Changing a nanobody's interface with a Thermophagus sulfurtransferase

The target is a rhodanese-related sulfurtransferase from Thermophagus xiamenensis: MRNYLLLLFLIFPCLTLYAQGNLTAKQFSLFMDTCKNVVVIDVRNKEEFLEERIPGAISCENKDALFQVTDTIDKQQPILVYCNMGNRSKSALELLKNKGFKNIYQLKKGFVEWRRKGYPIVQN

The starting nanobody, numbered sequentially along its chain: QVQLQESGGGLVQAGGSLRLSCAASAAISSFDAVGWYRQAPGKERAAAAAATRDGFTAAADSVKGRFTISRDNAKNTVYLQMNSLKPEDTAVYYCAARGLNSPRYEYWGQGTQVTVSS

Co-folded model of the target and the binder:
């Protein structure tokens, strides 16, 4: 019930009525720009991350890396996860959900769409 | 080309409320996102609250639960409802908008001063 609040003008910060856990590039970008305490995680392989990435992202190319980073993070802290196309990040969300994280989101259509739409990237 | 004009700023006591308005010269339904930014003296301009065209909203941690962004497409106006105001909320507040398919805020208002007295 709390995730489906009927108070349309009392939308909780960093959450929406549209889709919890699956953000468009527009929403993902707005989230990052507005909420500076978010943790952005890149679950692509390390080579892809080093070539180019979303600004401020942390590389977690496998399950062990993901847990090493997230085990130090408050369960209430927002975590934004992305991969290239959105498939691997969905698996990462399930892992984090099972660890008790409450505010976890993925980038719909992944880094490919983010780059194609001209959102900020870091290269090299 | 696109003009944004803020109004509704002023002096208010801590714990009070204030509503800012941002009138746009173009249809706000055509913007990908709208937002409110603020800048205190000697500080960097920082986001307070923002909304995408499809209704997704976000707010900075410092104002969560106190500030609510909304819009009235018929009046072509974006609002910021500010409740439980604190002296730390004292700043110039700027309305900003992202154009259609733009990843960046392109349009900025002149700003309106909000002063919260202790």

All structures and effects on binding here come from computed complexes, not from measurements.

The first trial changes F to M at position 56, in the binder's CDR2, where the ring rests against target L23, Q27, L30 and F31. Given this change, the model expects greatly diminished binding. No reliable complex emerges, perhaps because flexible methionine cannot cover that mostly hydrophobic patch as a flat ring does. The starting design remains the template, meaning the best so far.

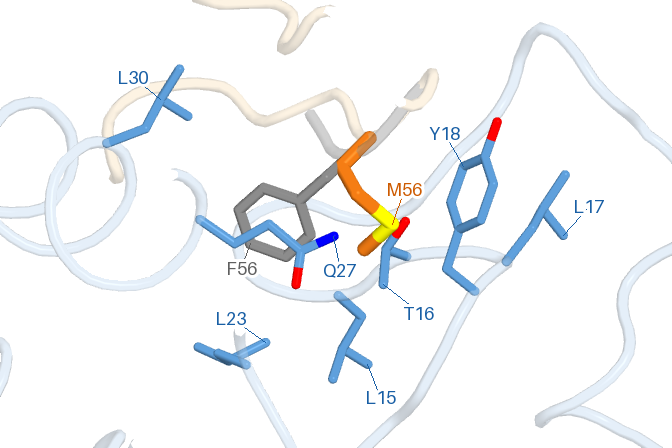
F to M at position 56, overlaid on the template's pose near target L23, Q27 and L30, with the old side chain gray, the new one orange and target residues blue. Only one of the repeated predictions is pictured each time, with dashes for its possible hydrogen bonds; a bond that most other predictions lack is treated as absent in the text.

The next trial puts L in place of F at position 56, facing the same patch. Following this change, the nanobody is predicted to bind much more weakly. Again there is no convincing pose, which suggests that hydrophobicity without the ring's size and shape is insufficient.

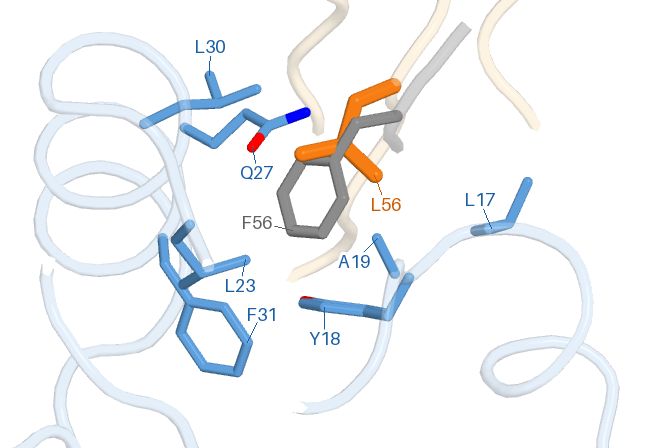
F to L at position 56, with target L23, Q27, L30 and F31.

Next come D to N at position 32, D to H at 54 and R to K at 98. Binder D32 (CDR1) forms a salt bridge with target K26, D54 (CDR2) hydrogen-bonds to Q27, and R98 (CDR3) bonds to S29 and pairs with D33. Under these changes, the modelled interface becomes far weaker. The binder has no dependable placement. Removing the charge opposite K26 could matter, but the effects cannot be separated.

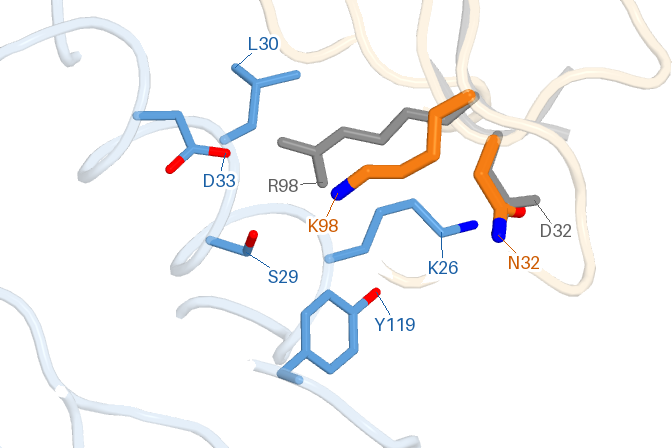
R to K at position 98 and D to N at 32, overlaid on the template's pose beside target K26, S29 and D33.

Another trial changes G to L at position 55, a CDR2 residue with no consistent target contact. As far as predicted binding goes, this is highly detrimental. Leucine makes no lasting contact either, so the contacts offer no explanation. Possibly the loop needs a backbone shape that glycine adopts more easily.

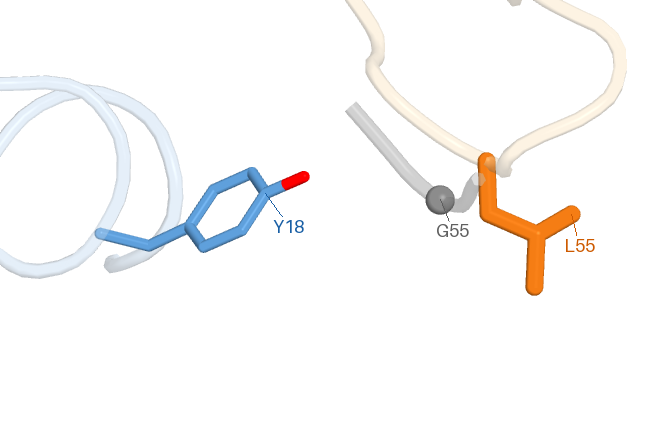
G to L at position 55, with target Y18.

Then come R to Y at position 53, G to F at 55 and R to L at 98. Binder R53 (CDR2) sits near the similarly charged target K26, G55 has no regular partner, and R98 engages S29 and D33. The combination leaves the predicted hold much looser than the template's. No credible complex forms. Losing G55 is a plausible contributor, given the previous trial.

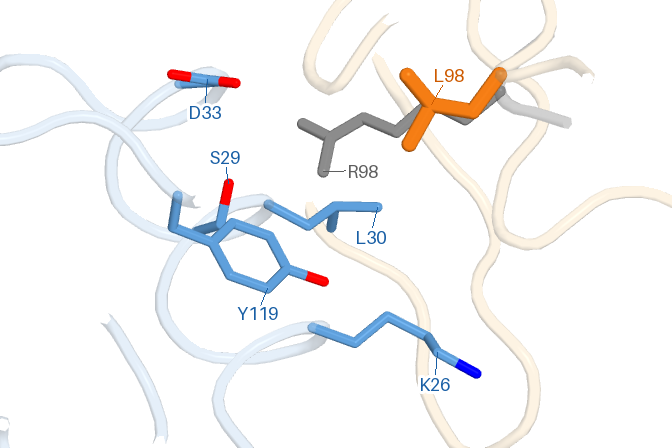
R to L at position 98, overlaid on the template's pose near target S29, L30 and D33.

The following trial combines D to E at position 54, A to P at 59 and R to N at 98. Binder D54 and R98 make the polar contacts described above, while A59 (CDR2) grazes target T34 and C35. Computed binding by this variant trails the template's badly. The pose is unresolved. A longer acid might miss Q27, or proline might distort the backbone, but neither is tested alone.

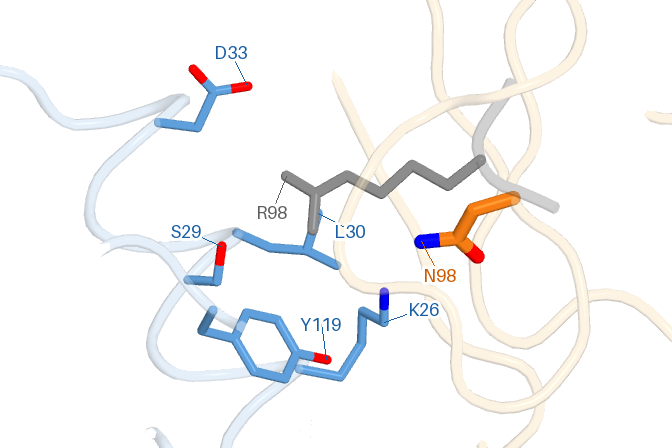
R to N at position 98, with target S29, L30 and D33.

Next is Y to G at position 105, where the CDR3 tyrosine only brushes target L30. Given this change, the model expects diminished binding. Glycine makes no stable contact, and the binder shifts. Its L100 now meets target K26 and L30, and its N101 bonds to the K117 backbone, but R98 loses target S29 and P103 loses Y119. The tyrosine may help position CDR3.

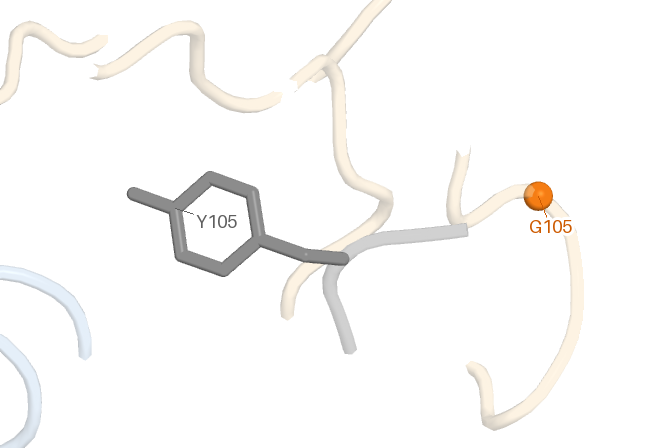
Y to G at position 105, with the old binder overlaid on the new pose and no target residue close enough to draw.

The next trial makes F to L at position 31, A to V at 58 and P to T at 103. Binder F31 (CDR1) has no persistent contact, A58 (CDR2) touches target T34, and P103 (CDR3) lies against G118 and Y119. Following these changes, the nanobody is predicted to bind more strongly, and this becomes the template.

V58 reaches target L30 and F31 as well as T34, while T103 keeps only Y119 and binder L31 stays uninvolved. Target L30 trades binder T52 and F56 for A33 and Y105, and binder D61 loses its hydrogen bond to N37. Valine plausibly fills space against the target helix, though it cannot be credited alone.

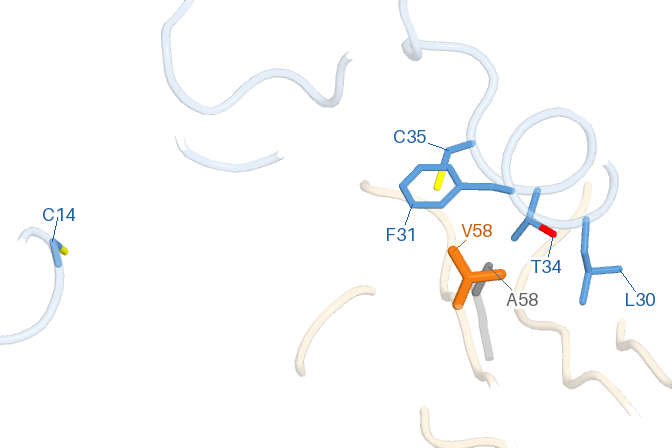
A to V at position 58, with target L30, F31 and T34.

Now F goes to Y at position 56, where the ring contacts target L23, Q27 and F31. Under this change, the predicted interface becomes much weaker. Tyrosine keeps L23 and Q27 but loses F31, even as binder D61 regains N37. The added hydroxyl probably suits this hydrophobic patch poorly.

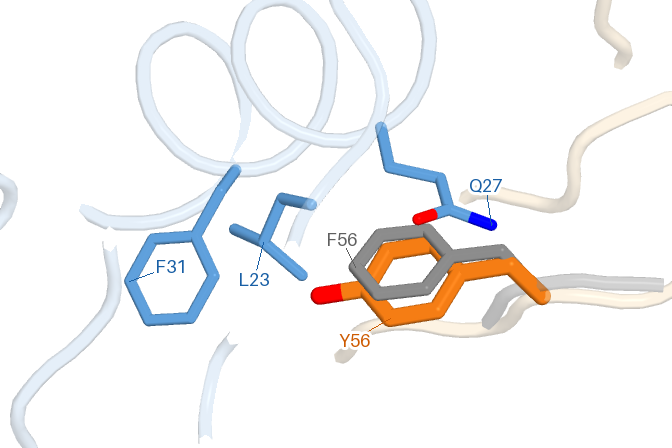
F to Y at position 56, with the old binder overlaid on the new pose beside target L23, Q27 and F31.

Then come A to G at position 33, T to Y at 52 and T to N at 103. Binder A33 (CDR1) touches target L30, T52 (CDR2) meets K26 and Q27, and T103 meets Y119. For predicted binding, this set is severely detrimental. The model finds no trustworthy arrangement. Tyrosine might crowd the helix while the other changes remove nonpolar surface.

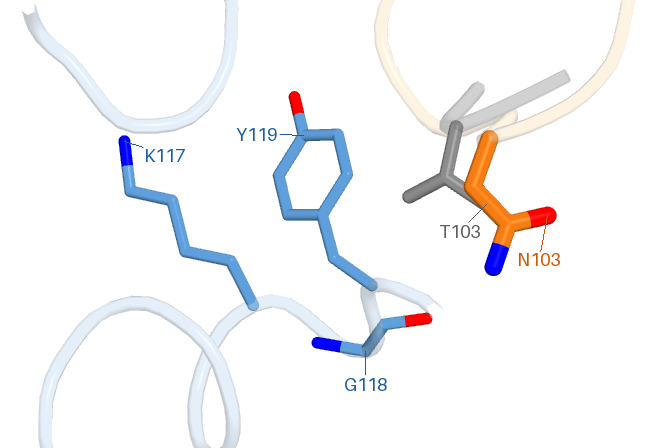
T to N at position 103, overlaid on the template's pose near target K117, G118 and Y119.

The next trial changes R to I at position 98, replacing the partner of target S29 and D33. This leaves the predicted hold tighter, and the variant becomes the template.

Isoleucine only skims target K26 and L30, but binder S102 gains a backbone hydrogen bond to K26, and R53 no longer sits near that positive charge. Binder A33 loses its packing against L30, and T52 against K26. The gain may come from the loops resettling around K26. The earlier replacements at 98 all came with other changes, so they never showed that arginine was needed.

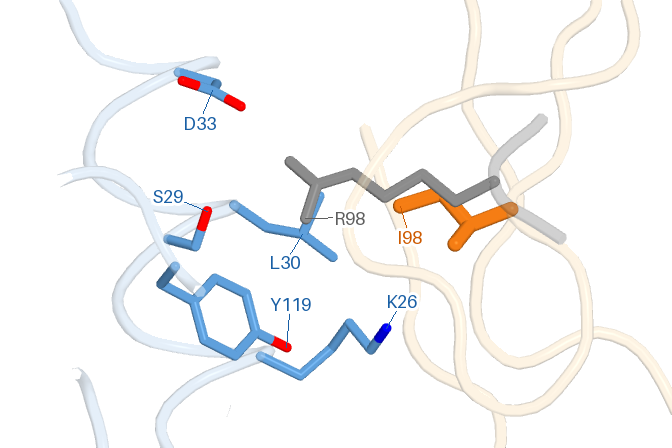
R to I at position 98, with target K26, S29, L30 and D33.

Another trial combines D to E at position 32, A to E at 50 and I to T at 98. Binder D32 pairs with target K26, A50 (CDR2) sits against L30, and I98 lightly touches both. Modelled binding by this variant falls far behind the template's. No reliable pose appears. Forcing a charged glutamate against leucine is one likely problem, though it is not isolated.

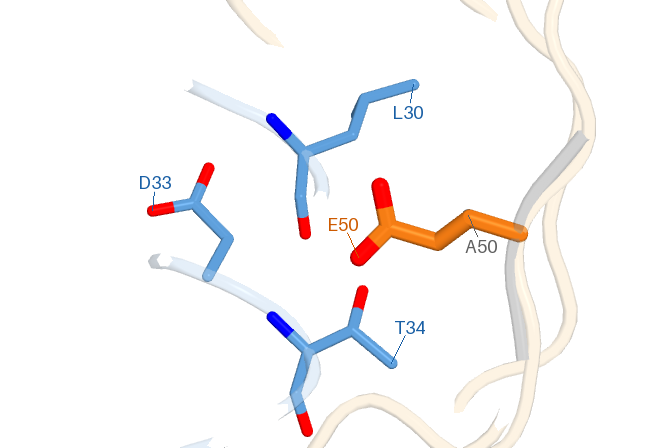
A to E at position 50, overlaid on the template's pose near target L30, D33 and T34.

Next are A to T at position 33, D to L at 54 and F to W at 56. Binder A33 just reaches target L30, D54 bonds to Q27, and F56 rests on L23 and Q27. Given these changes, the model expects sharply diminished binding. It cannot place the binder with confidence. Leucine cannot make the aspartate's hydrogen bond, but any of the changes could contribute.

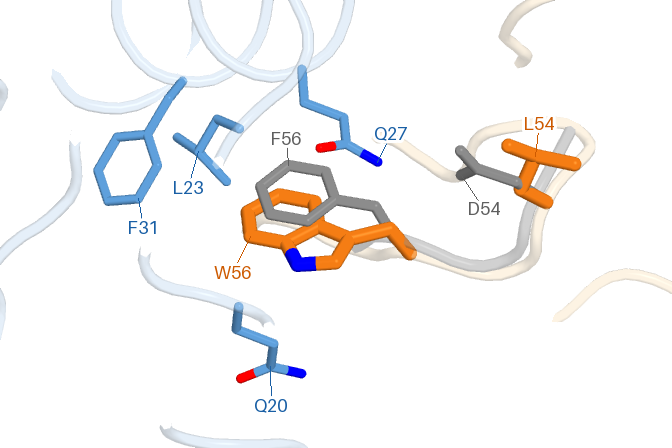
F to W at position 56 and D to L at 54, overlaid on the template's pose near target L23, Q27 and F31.

Then come L to F at position 31, T to E at 57 and S to L at 102. Binder L31 and T57 (CDR2) lack steady partners, while S102 (CDR3) bonds through its backbone to target K26. Following these changes, the nanobody is predicted to bind more weakly. L102 keeps the backbone bond, positions 31 and 57 remain uninvolved, and binder D61 bonds to target N37. These contacts do not account for the decline.

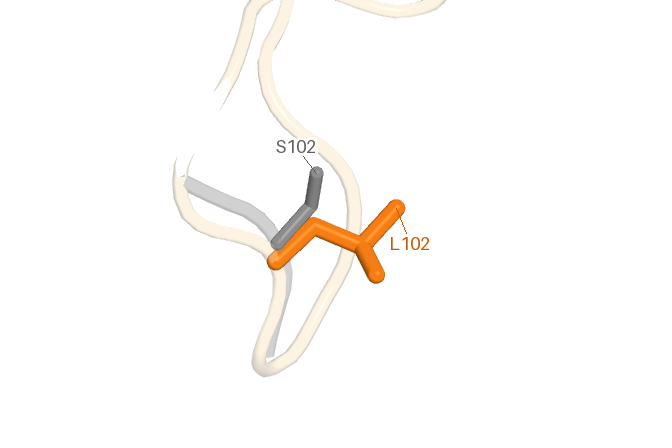
S to L at position 102, with no target residue close enough to draw.

The next trial makes F to W at position 56, S to R at 102 and T to I at 103. Binder F56 touches target L23 and Q27, the S102 backbone bonds to K26, and T103 meets Y119. Under these changes, the predicted interface becomes stronger, making this the template.

W56 spans target L23, Q27, L30 and F31, R102 keeps the backbone bond, and I103 covers G118 and Y119. Binder A47 also gains target D33, and T52 regains K26. Broader nonpolar packing is a reasonable explanation, with the credit shared. Tryptophan is evidently tolerated here, which points toward the changes at 33 or 54 in its earlier failure.

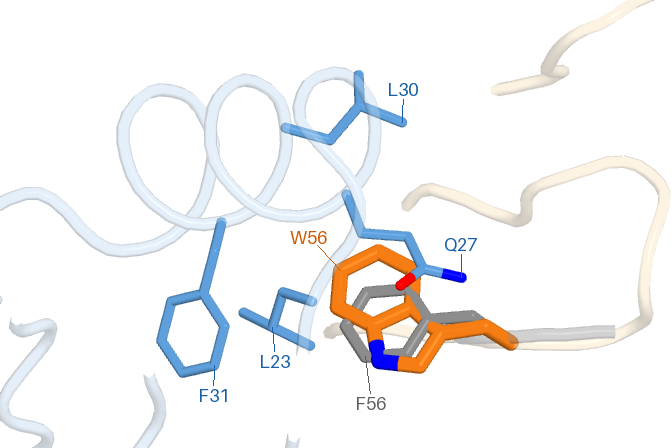
F to W at position 56, with the old binder overlaid on the new pose beside target L23, Q27, L30 and F31.

This is the best design overall, with a confidently modelled interface and far better predicted binding than the start. It carries L31, W56, V58, I98, R102 and I103: QVQLQESGGGLVQAGGSLRLSCAASAAISSLDAVGWYRQAPGKERAAAAAATRDGWTVAADSVKGRFTISRDNAKNTVYLQMNSLKPEDTAVYYCAAIGLNRIRYEYWGQGTQVTVSS

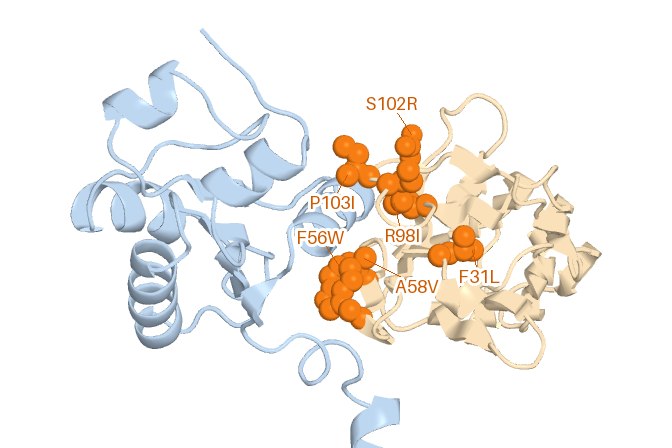
The whole final complex, with the target pale blue, the binder pale orange and side chains that differ from the start as orange spheres.

The predictions favor a binder that covers the target's helical face around L30 and F31, plus neighbouring L23, with nonpolar side chains. That means phenylalanine or tryptophan at binder position 56, with valine at 58, alanine at 50 and tyrosine at 105 alongside. Isoleucine suits position 98, and at 103 it fits against target G118 and Y119.

Around that core, the favored design pairs binder D32 and the backbone at 102 with target K26, and binder D54 with Q27. Framework Y37 and D61 bond to target D33 and N37, although the N37 bond also appears in weaker variants. The predictions argue against methionine, leucine or tyrosine at 56, leucine for G55, and glycine at 105. Replacing D32 or D54, or putting a charge at 50, also looks risky, but that evidence comes only from combined changes.